Mutating a nanobody against a DUF6572 protein

The starting design is a 119-residue nanobody modelled against a largely helical patch on a DUF6572 domain-containing protein from Gammaproteobacteria. Nothing here has been tested in the lab: the structures and all changes in binding are computed.

Target sequence: MSIEQIEVIDAIGIDKETNEVVLTISDHLPWDDEHMFLLQDKLNTYLEFIESEQLNDVYPEALNRSVRINITCAYELSEFAFEFVQNVKNLGVNLTYDVLKS

Starting nanobody: QVQLQESGGGLVQSGGSLRLSCAASRNKLLFRSMGWYRQAPGNQRELVASIDLFGDTDYVDSVKGRFTISRDIAENTVYLQMNSLNPEDTAVYYCKGYIYASGGYYDYWGKGTQVTVSS

Predicted starting complex, target first:
């Protein structure tokens, strides 16, 4: 599963250092305009999953934990993508990213 | 459910200015685009201005140079700065948001705010 399946939660796990539930977006795409639209739509799926309590039904270990969305990226973020992520964080979304090494 | 709320309408003299605001009140969901439409009595609702994720804008010819649309992603808000208003701008102004949510793409509309320009 990846960012191209905008209705799918790609992975769910626990970050043992922070005790957060982490919902991971698997992002294999180079950064361009179409990728930015996909990321926006994918984030909405994740945000709705968190808000609707579906997370607790599917993953009971999420009860009483903070939730974080992490984007695991194959490519370094463009300047626009970086600014977009910062704007989404400023909206109040607990959002992080990392970039995979080859 | 997404809910859009307009503010900033009112009565203003010809040549005056108003600033409209539209905020998504439900939550943190992200809009692909947002825009302003207007409807005067006896007319169809028409596009005034739109702005997308990248900040690209579109305007109806009659408002170019007078109106400016802008967007603040961090506040989930769209604005319409309306300068050099004339009586032909009198209308109800509606906010629209285009969004992916709940497995589909939807247009959401605000309830509208009245703008009245007196001569």
């Amino acid at each position: 599963m990846s960012i191209e399946q905008i209705e799918v939660i790609d992975a769910i796990g626990i970050d043992k250092e922070t005790n957060e539930v982490v919902l991971t977006i698997s992002d294999h795409l180079p950064w361009d305009d179409e990728h930015m639209f996909l990321l926006q739509d994918k984030l909405n799926t994740y945000l709705e999953f968190i808000e609707s309590e579906q997370l607790n039904d599917v993953y009971p270990e999420a009860l009483n934990r903070s939730v974080r969305i992490n984007i695991t990226c194959a490519y370094e973020l463009s300047e626009f993508a970086f600014e977009f992520v910062q704007n989404v964080k400023n909206l109040g979304v607990n959002l992080t990213y990392d970039v995979l090494k080859s | 459910q997404v809910q859009l709320q307009e503010s900033g309408g009112g009565l203003v003299q010809s040549g005056g200015s108003l600033r409209l605001s539209c905020a998504a009140s439900r939550n943190k969901l992200l809009f692909r685009s947002m825009g302003w439409y207007r409807q005067a009595p006896g007319n169809q609702r028409e596009l005034v201005a739109s702005i997308d994720l990248f900040g690209d804008t579109d305007y109806v010819d009659s408002v170019k140079g007078r109106f400016t649309i802008s967007r603040d992603i961090a506040e989930n808000t769209v604005y319409l700065q309306m300068n050099s208003l004339n009586p032909e701008d009198t209308a109800v102004y509606y906010c629209k948001g285009y969004i992916y949510a709940s497995g589909g793409y939807y247009d959401y509309w605000g309830k509208g705010t009245q703008v009245t320009v007196s001569s």

Numbering runs sequentially along each chain, not by an antibody scheme. The nanobody's CDR1 loop lies along the target helix bearing Gln40, Asp41 and Asn44. CDR2 covers the target's Met36, Phe37 and neighboring hydrophobic residues, while CDR3 reaches its acidic Glu7, Asp41 and Glu48. Each variant mutates the nanobody and is compared with the incumbent, the best design so far.

What happens when Leu30 changes to Thr? This CDR1 leucine rests on the target's Gln40, Leu43 and Val88, and its backbone hydrogen-bonds to Asn44. Predicted binding is sharply reduced, and the variant cannot be placed reliably. Threonine, shorter and more polar, probably fits this mostly greasy spot poorly.

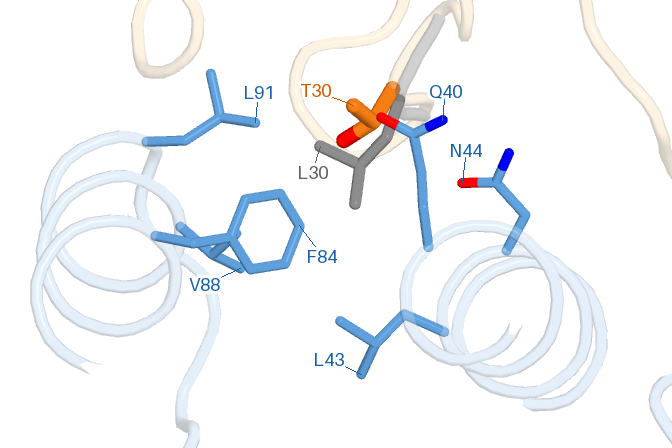
Leu30 to Thr, overlaid on the incumbent's pose near target Gln40, Leu43 and Val88, with the old side chain gray, the new one orange and target residues blue. The close-ups each come from a single predicted structure, whose polar contacts are dashed; the discussion ignores those that don't recur across predictions.

How does Ile99 to Leu fare? This CDR3 residue only grazes the target's Asn44. Predicted binding is improved, and the variant becomes the incumbent. Leucine makes equally little contact, though framework Asn76 now meets the target's Leu91. The contacts offer no clear explanation.

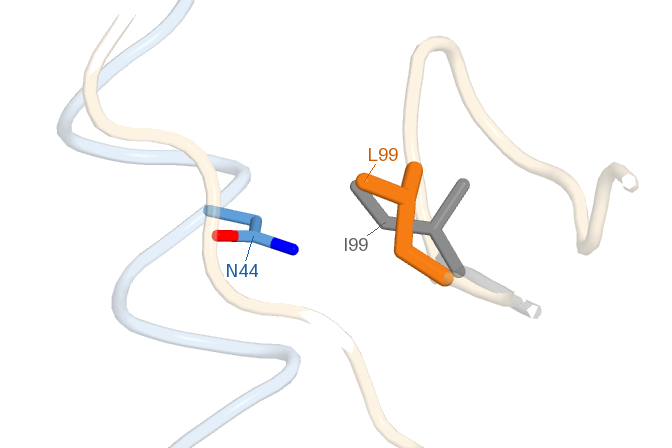
Ile99 to Leu beside target Asn44.

What about Ala101 to Leu, in CDR3? The alanine just brushes the target's Glu48. The calculation disfavors the mutation. Leucine lies against Glu48, while the nanobody's Leu29 loses the target's Asn44. A hydrophobic group may gain little by crowding a carboxylate.

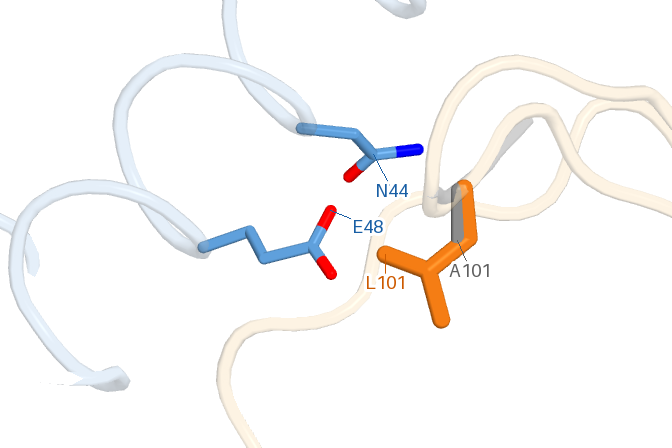
Ala101 to Leu near target Asn44 and Glu48.

Can Leu30 to Tyr be paired with Arg32 to Met? Leu30 sits by the target's Leu43, and Arg32, also in CDR1, lies on target Phe37 and forms a salt bridge with Asp41. Predicted binding is greatly reduced, with no dependable pose. Tyrosine's bulk or methionine's lack of charge could each be responsible.

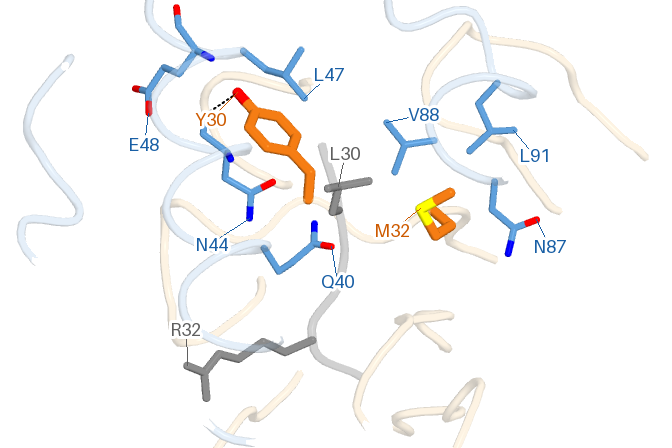
Leu30 to Tyr and Arg32 to Met, with target residues including Gln40, Asn44 and Leu47.

What comes of Phe54 to Leu, Leu99 to Ile and Ser102 to Asn together? In CDR2, Phe54 touches the target's Asp33, Met36, Phe37 and Phe80. Leu99 skims target Asn44, and Ser102 in CDR3 hydrogen-bonds to Glu48 through side chain and backbone. Predicted binding is essentially unchanged, so the incumbent stays. Leu54 keeps the same partners, Asn102 retains only the backbone bond, and Arg32 gains a backbone bond to target Gln40. Position 54 may not need a ring, although gains and losses could be cancelling.

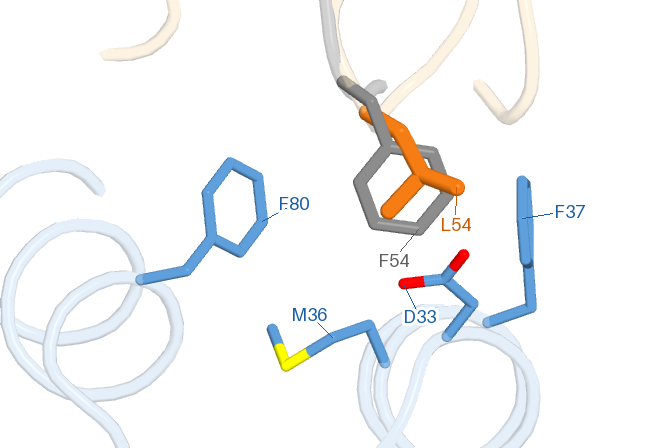
Phe54 to Leu against target Asp33, Met36, Phe37 and Phe80.

And Phe31 to Asp with Arg32 to Lys and Phe54 to Tyr? Phe31, in CDR1, bonds to the target's Gln40 through its backbone, Arg32 pairs with Asp41, and Phe54 covers the patch around Phe37. The set is strongly disfavored by the calculation, which finds no convincing pose. An added acid near an acidic target is one suspect, but the mutations cannot be separated.

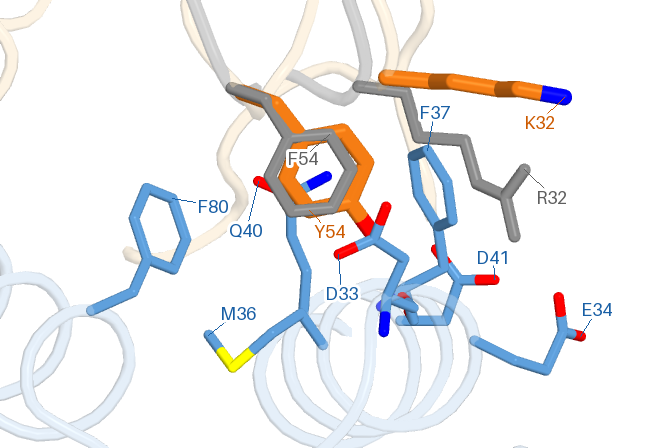
Phe54 to Tyr and Arg32 to Lys, overlaid on the incumbent's pose near target Asp33, Phe37 and Asp41.

What does Leu29 to Ala do? This CDR1 leucine leans on the target's Asn44 and Glu48. Predicted binding is reduced. Alanine hardly reaches Asn44, and neighboring Lys28 loses the target's Leu91, suggesting that the longer side chain helps seat the loop.

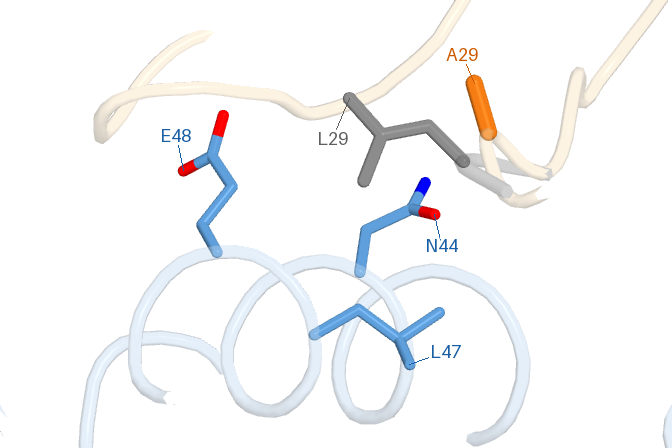
Leu29 to Ala near target Asn44, Leu47 and Glu48.

How do Lys28 to Leu and Leu53 to Phe combine? Lys28 in CDR1 lies along the target's Leu91, Gly92 and Val93, hydrogen-bonding to the Gly92 backbone. Leu53 in CDR2 touches target Met36, Phe37, Gln40 and Phe84. The calculation favors the pair, and both carry forward. Phe53 keeps those partners and adds Phe80, plausibly a better fit among aromatic rings. Leu28 has no lasting contact, but CDR1 resettles: Arg26 bonds to target Asn44 and Asn27 meets Val88 and Leu91, while Leu29 and Leu30 shed some packing. Either mutation could account for the gain.

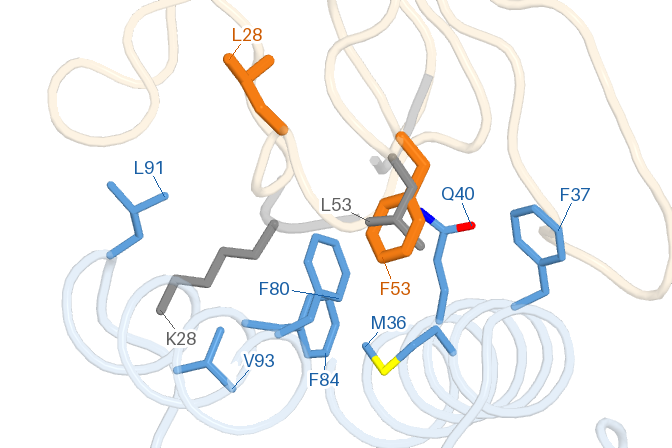
Leu53 to Phe and Lys28 to Leu, with target residues including Phe37, Phe80, Phe84 and Leu91.

What follows from Leu30 to Phe plus Tyr100 to Arg? Leu30 now packs against the target's Leu43. Tyr100 in CDR3 touches target Ile6, Glu7 and Asp41, with a hydrogen bond to Glu7 and a backbone bond to Asn44. Predicted binding is much reduced. Yet Phe30 reaches further, to Leu47 and Val88, and Arg100 forms a salt bridge with Glu7. Some contacts elsewhere disappear, but the cause is unclear: a new salt bridge does not guarantee a gain.

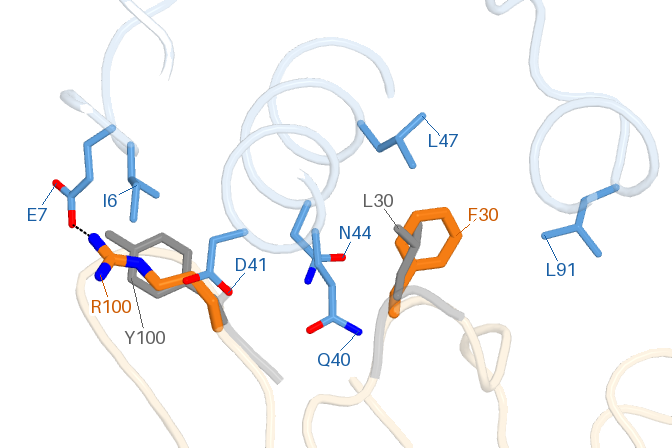
Leu30 to Phe and Tyr100 to Arg, with target residues including Glu7, Asp41 and Leu47.

Where do Asn27 to Arg, Leu99 to Val and Tyr100 to Asp lead? Asn27 in CDR1 contacts the target's Val88 and Leu91, Leu99 grazes Asn44, and Tyr100 bonds to Glu7. The calculation heavily disfavors this variant and leaves its placement uncertain. Repulsion between Asp100 and the target's Glu7 and Asp41 is plausible, though not isolated.

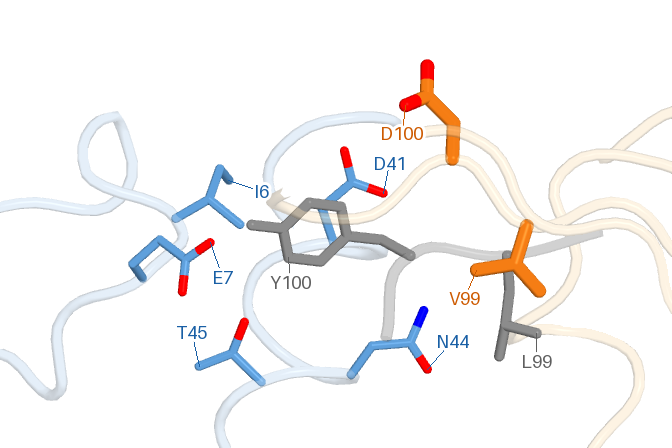
Tyr100 to Asp and Leu99 to Val near target Glu7, Asp41 and Asn44.

What about Leu28 to Ile, Ser33 to Asp and Tyr106 to Arg? None of these nanobody residues, the first two in CDR1 and the last in CDR3, touches the target consistently. Predicted binding is improved, and all three join the incumbent. The replacements also stay clear of the target. Arg26 gains packing on target Leu47, while Asn27 loses Leu91 and Tyr100 loses its backbone bond to Asn44. The benefit may be indirect, perhaps through loop shape.

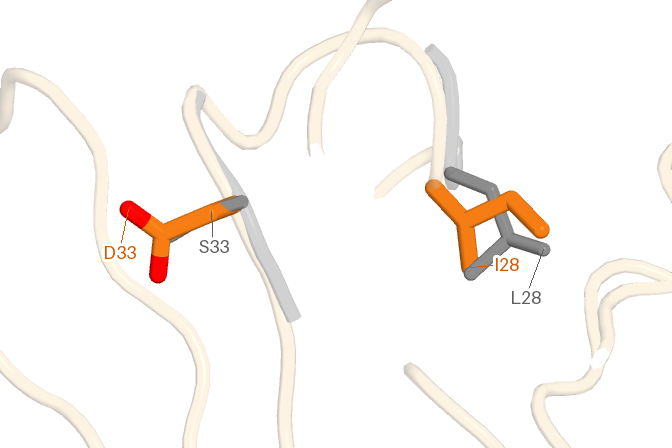
Leu28 to Ile and Ser33 to Asp, with no target residue near enough to draw.

How does Leu30 to Val go with Tyr100 to Arg? Leu30 now nestles against the target's Gln40, Leu43 and Phe84, and Tyr100 still bonds to Glu7. The result is a large reduction in predicted binding. Val30 touches only Asn44, and Arg100 loses Ile6 and Glu7. Valine seems too short, but the arginine may share the blame.

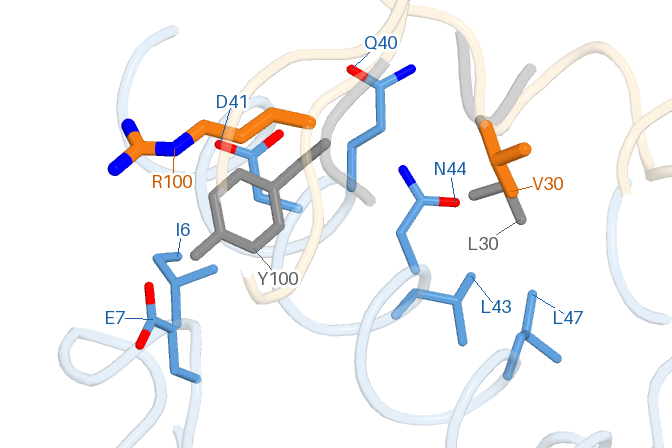
Tyr100 to Arg and Leu30 to Val, with target residues including Ile6, Glu7 and Leu43.

What is the effect of Phe31 to Asn with Tyr105 to Pro? Phe31 bonds through its backbone to the target's Gln40, and Tyr105 in CDR3 both packs against and hydrogen-bonds to Asp41. Predicted binding is steeply reduced. Asn31 keeps the backbone bond, but Pro105 loses touch with the target and Tyr100 no longer bonds to Glu7. Proline may distort CDR3, and losing the ring at 31 may also matter.

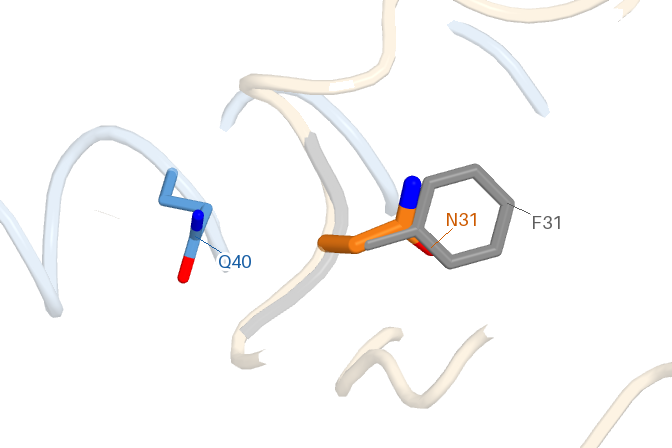
Phe31 to Asn beside target Gln40.

And Asn27 to Phe, Arg32 to Met and Phe54 to Tyr? Asn27 meets the target's Val88, Arg32 engages Phe37, Gln40 and Asp41, and Phe54 rests on Asp33, Phe37 and Phe80. The variant is strongly disfavored by the calculation and has no trustworthy pose. Methionine cannot form the salt bridge, which is one possible cause.

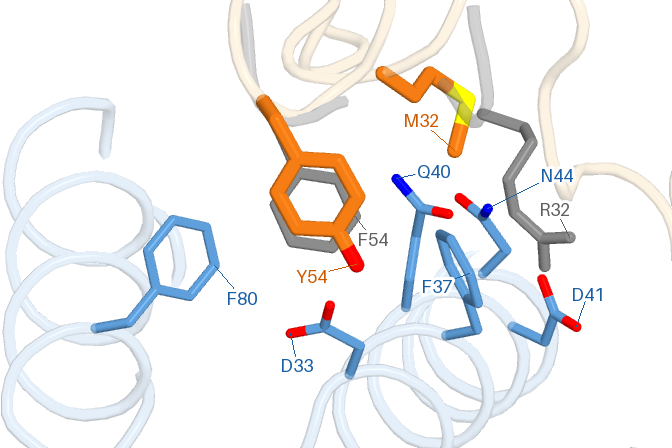
Phe54 to Tyr and Arg32 to Met, overlaid on the incumbent's pose near target Phe37, Asp41 and Phe80.

What does Phe31 to Glu do alone? The phenylalanine's only steady contact is its backbone bond to the target's Gln40. Predicted binding is greatly reduced. Glu31 scarcely reaches Gln40, and the nanobody's Arg26 and Asn27 lose contacts too. Since the variants with Asp or Asn here also suffer, the ring may support CDR1's shape.

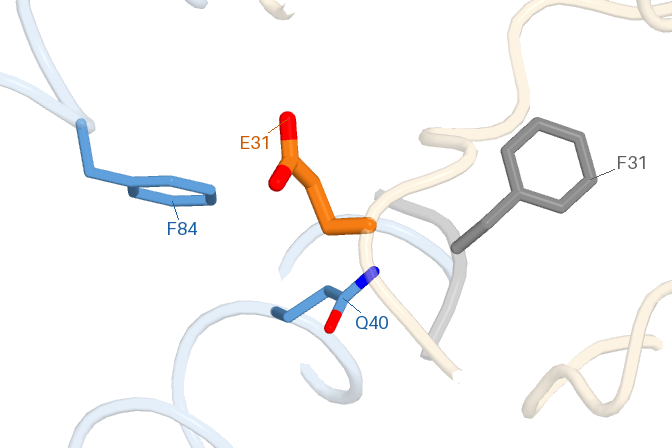
Phe31 to Glu near target Gln40 and Phe84.

How do Leu30 to Asn and Tyr105 to Ile fare? Leu30 sits among the target's Gln40, Leu43 and Phe84, and Tyr105 bonds to Asp41. The calculation disfavors the pair by a wide margin and settles on no reliable pose. Both may hurt, since asparagine brings polarity to a greasy spot and isoleucine has no hydroxyl to offer Asp41.

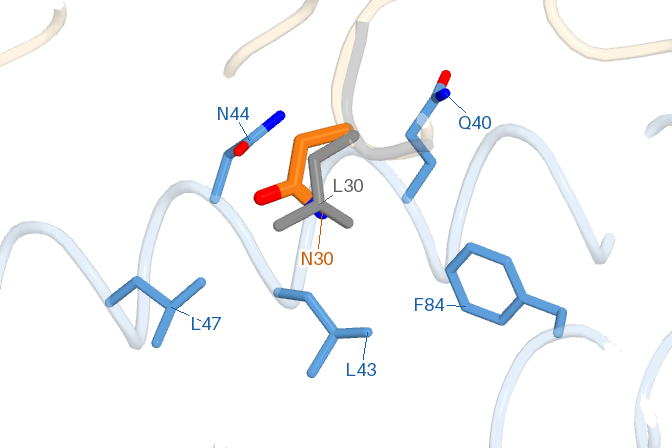
Leu30 to Asn, overlaid on the incumbent's pose near target Gln40, Leu43 and Phe84.

The best design overall carries Lys28 to Ile, Ser33 to Asp, Leu53 to Phe, Ile99 to Leu and Tyr106 to Arg. Its predicted binding is greatly improved over the start, and its interface is modelled with confidence.

Final nanobody: QVQLQESGGGLVQSGGSLRLSCAASRNILLFRDMGWYRQAPGNQRELVASIDFFGDTDYVDSVKGRFTISRDIAENTVYLQMNSLNPEDTAVYYCKGYLYASGGYRDYWGKGTQVTVSS

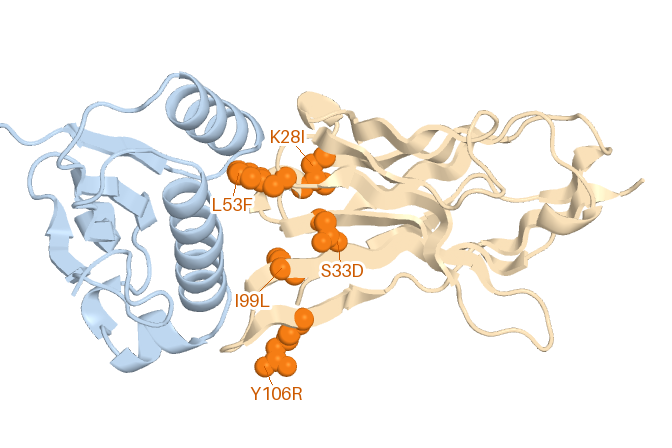
The final complex, with the target pale blue, the nanobody pale orange and side chains that differ from the start as orange spheres.

Against this target, the predictions favor hydrophobic packing flanked by polar partners for its acids. Nanobody position 30 appears to need leucine's size and shape against the target's Leu43 and Phe84: every variant replacing it does far worse, though only threonine is tried alone. Leucine beats alanine at 29, and phenylalanine is preferred to polar or acidic residues at 31. Hydrophobic side chains at 53 and 54 cover the target's Phe37 and Phe80, with phenylalanine at both in the best design.

On the polar side, the favored design sets Arg32 and Tyr105 against the target's Asp41, Tyr100 against Glu7, Ser102 against Glu48 and Arg26 against Glu51. Variants replacing Arg32, Tyr100 or Tyr105 are all strongly disfavored, though always with other mutations present. The predictions advise against leucine at 101 and acids at 31 or, less certainly, 100. They leave room for gains at positions with little direct contact, such as 99.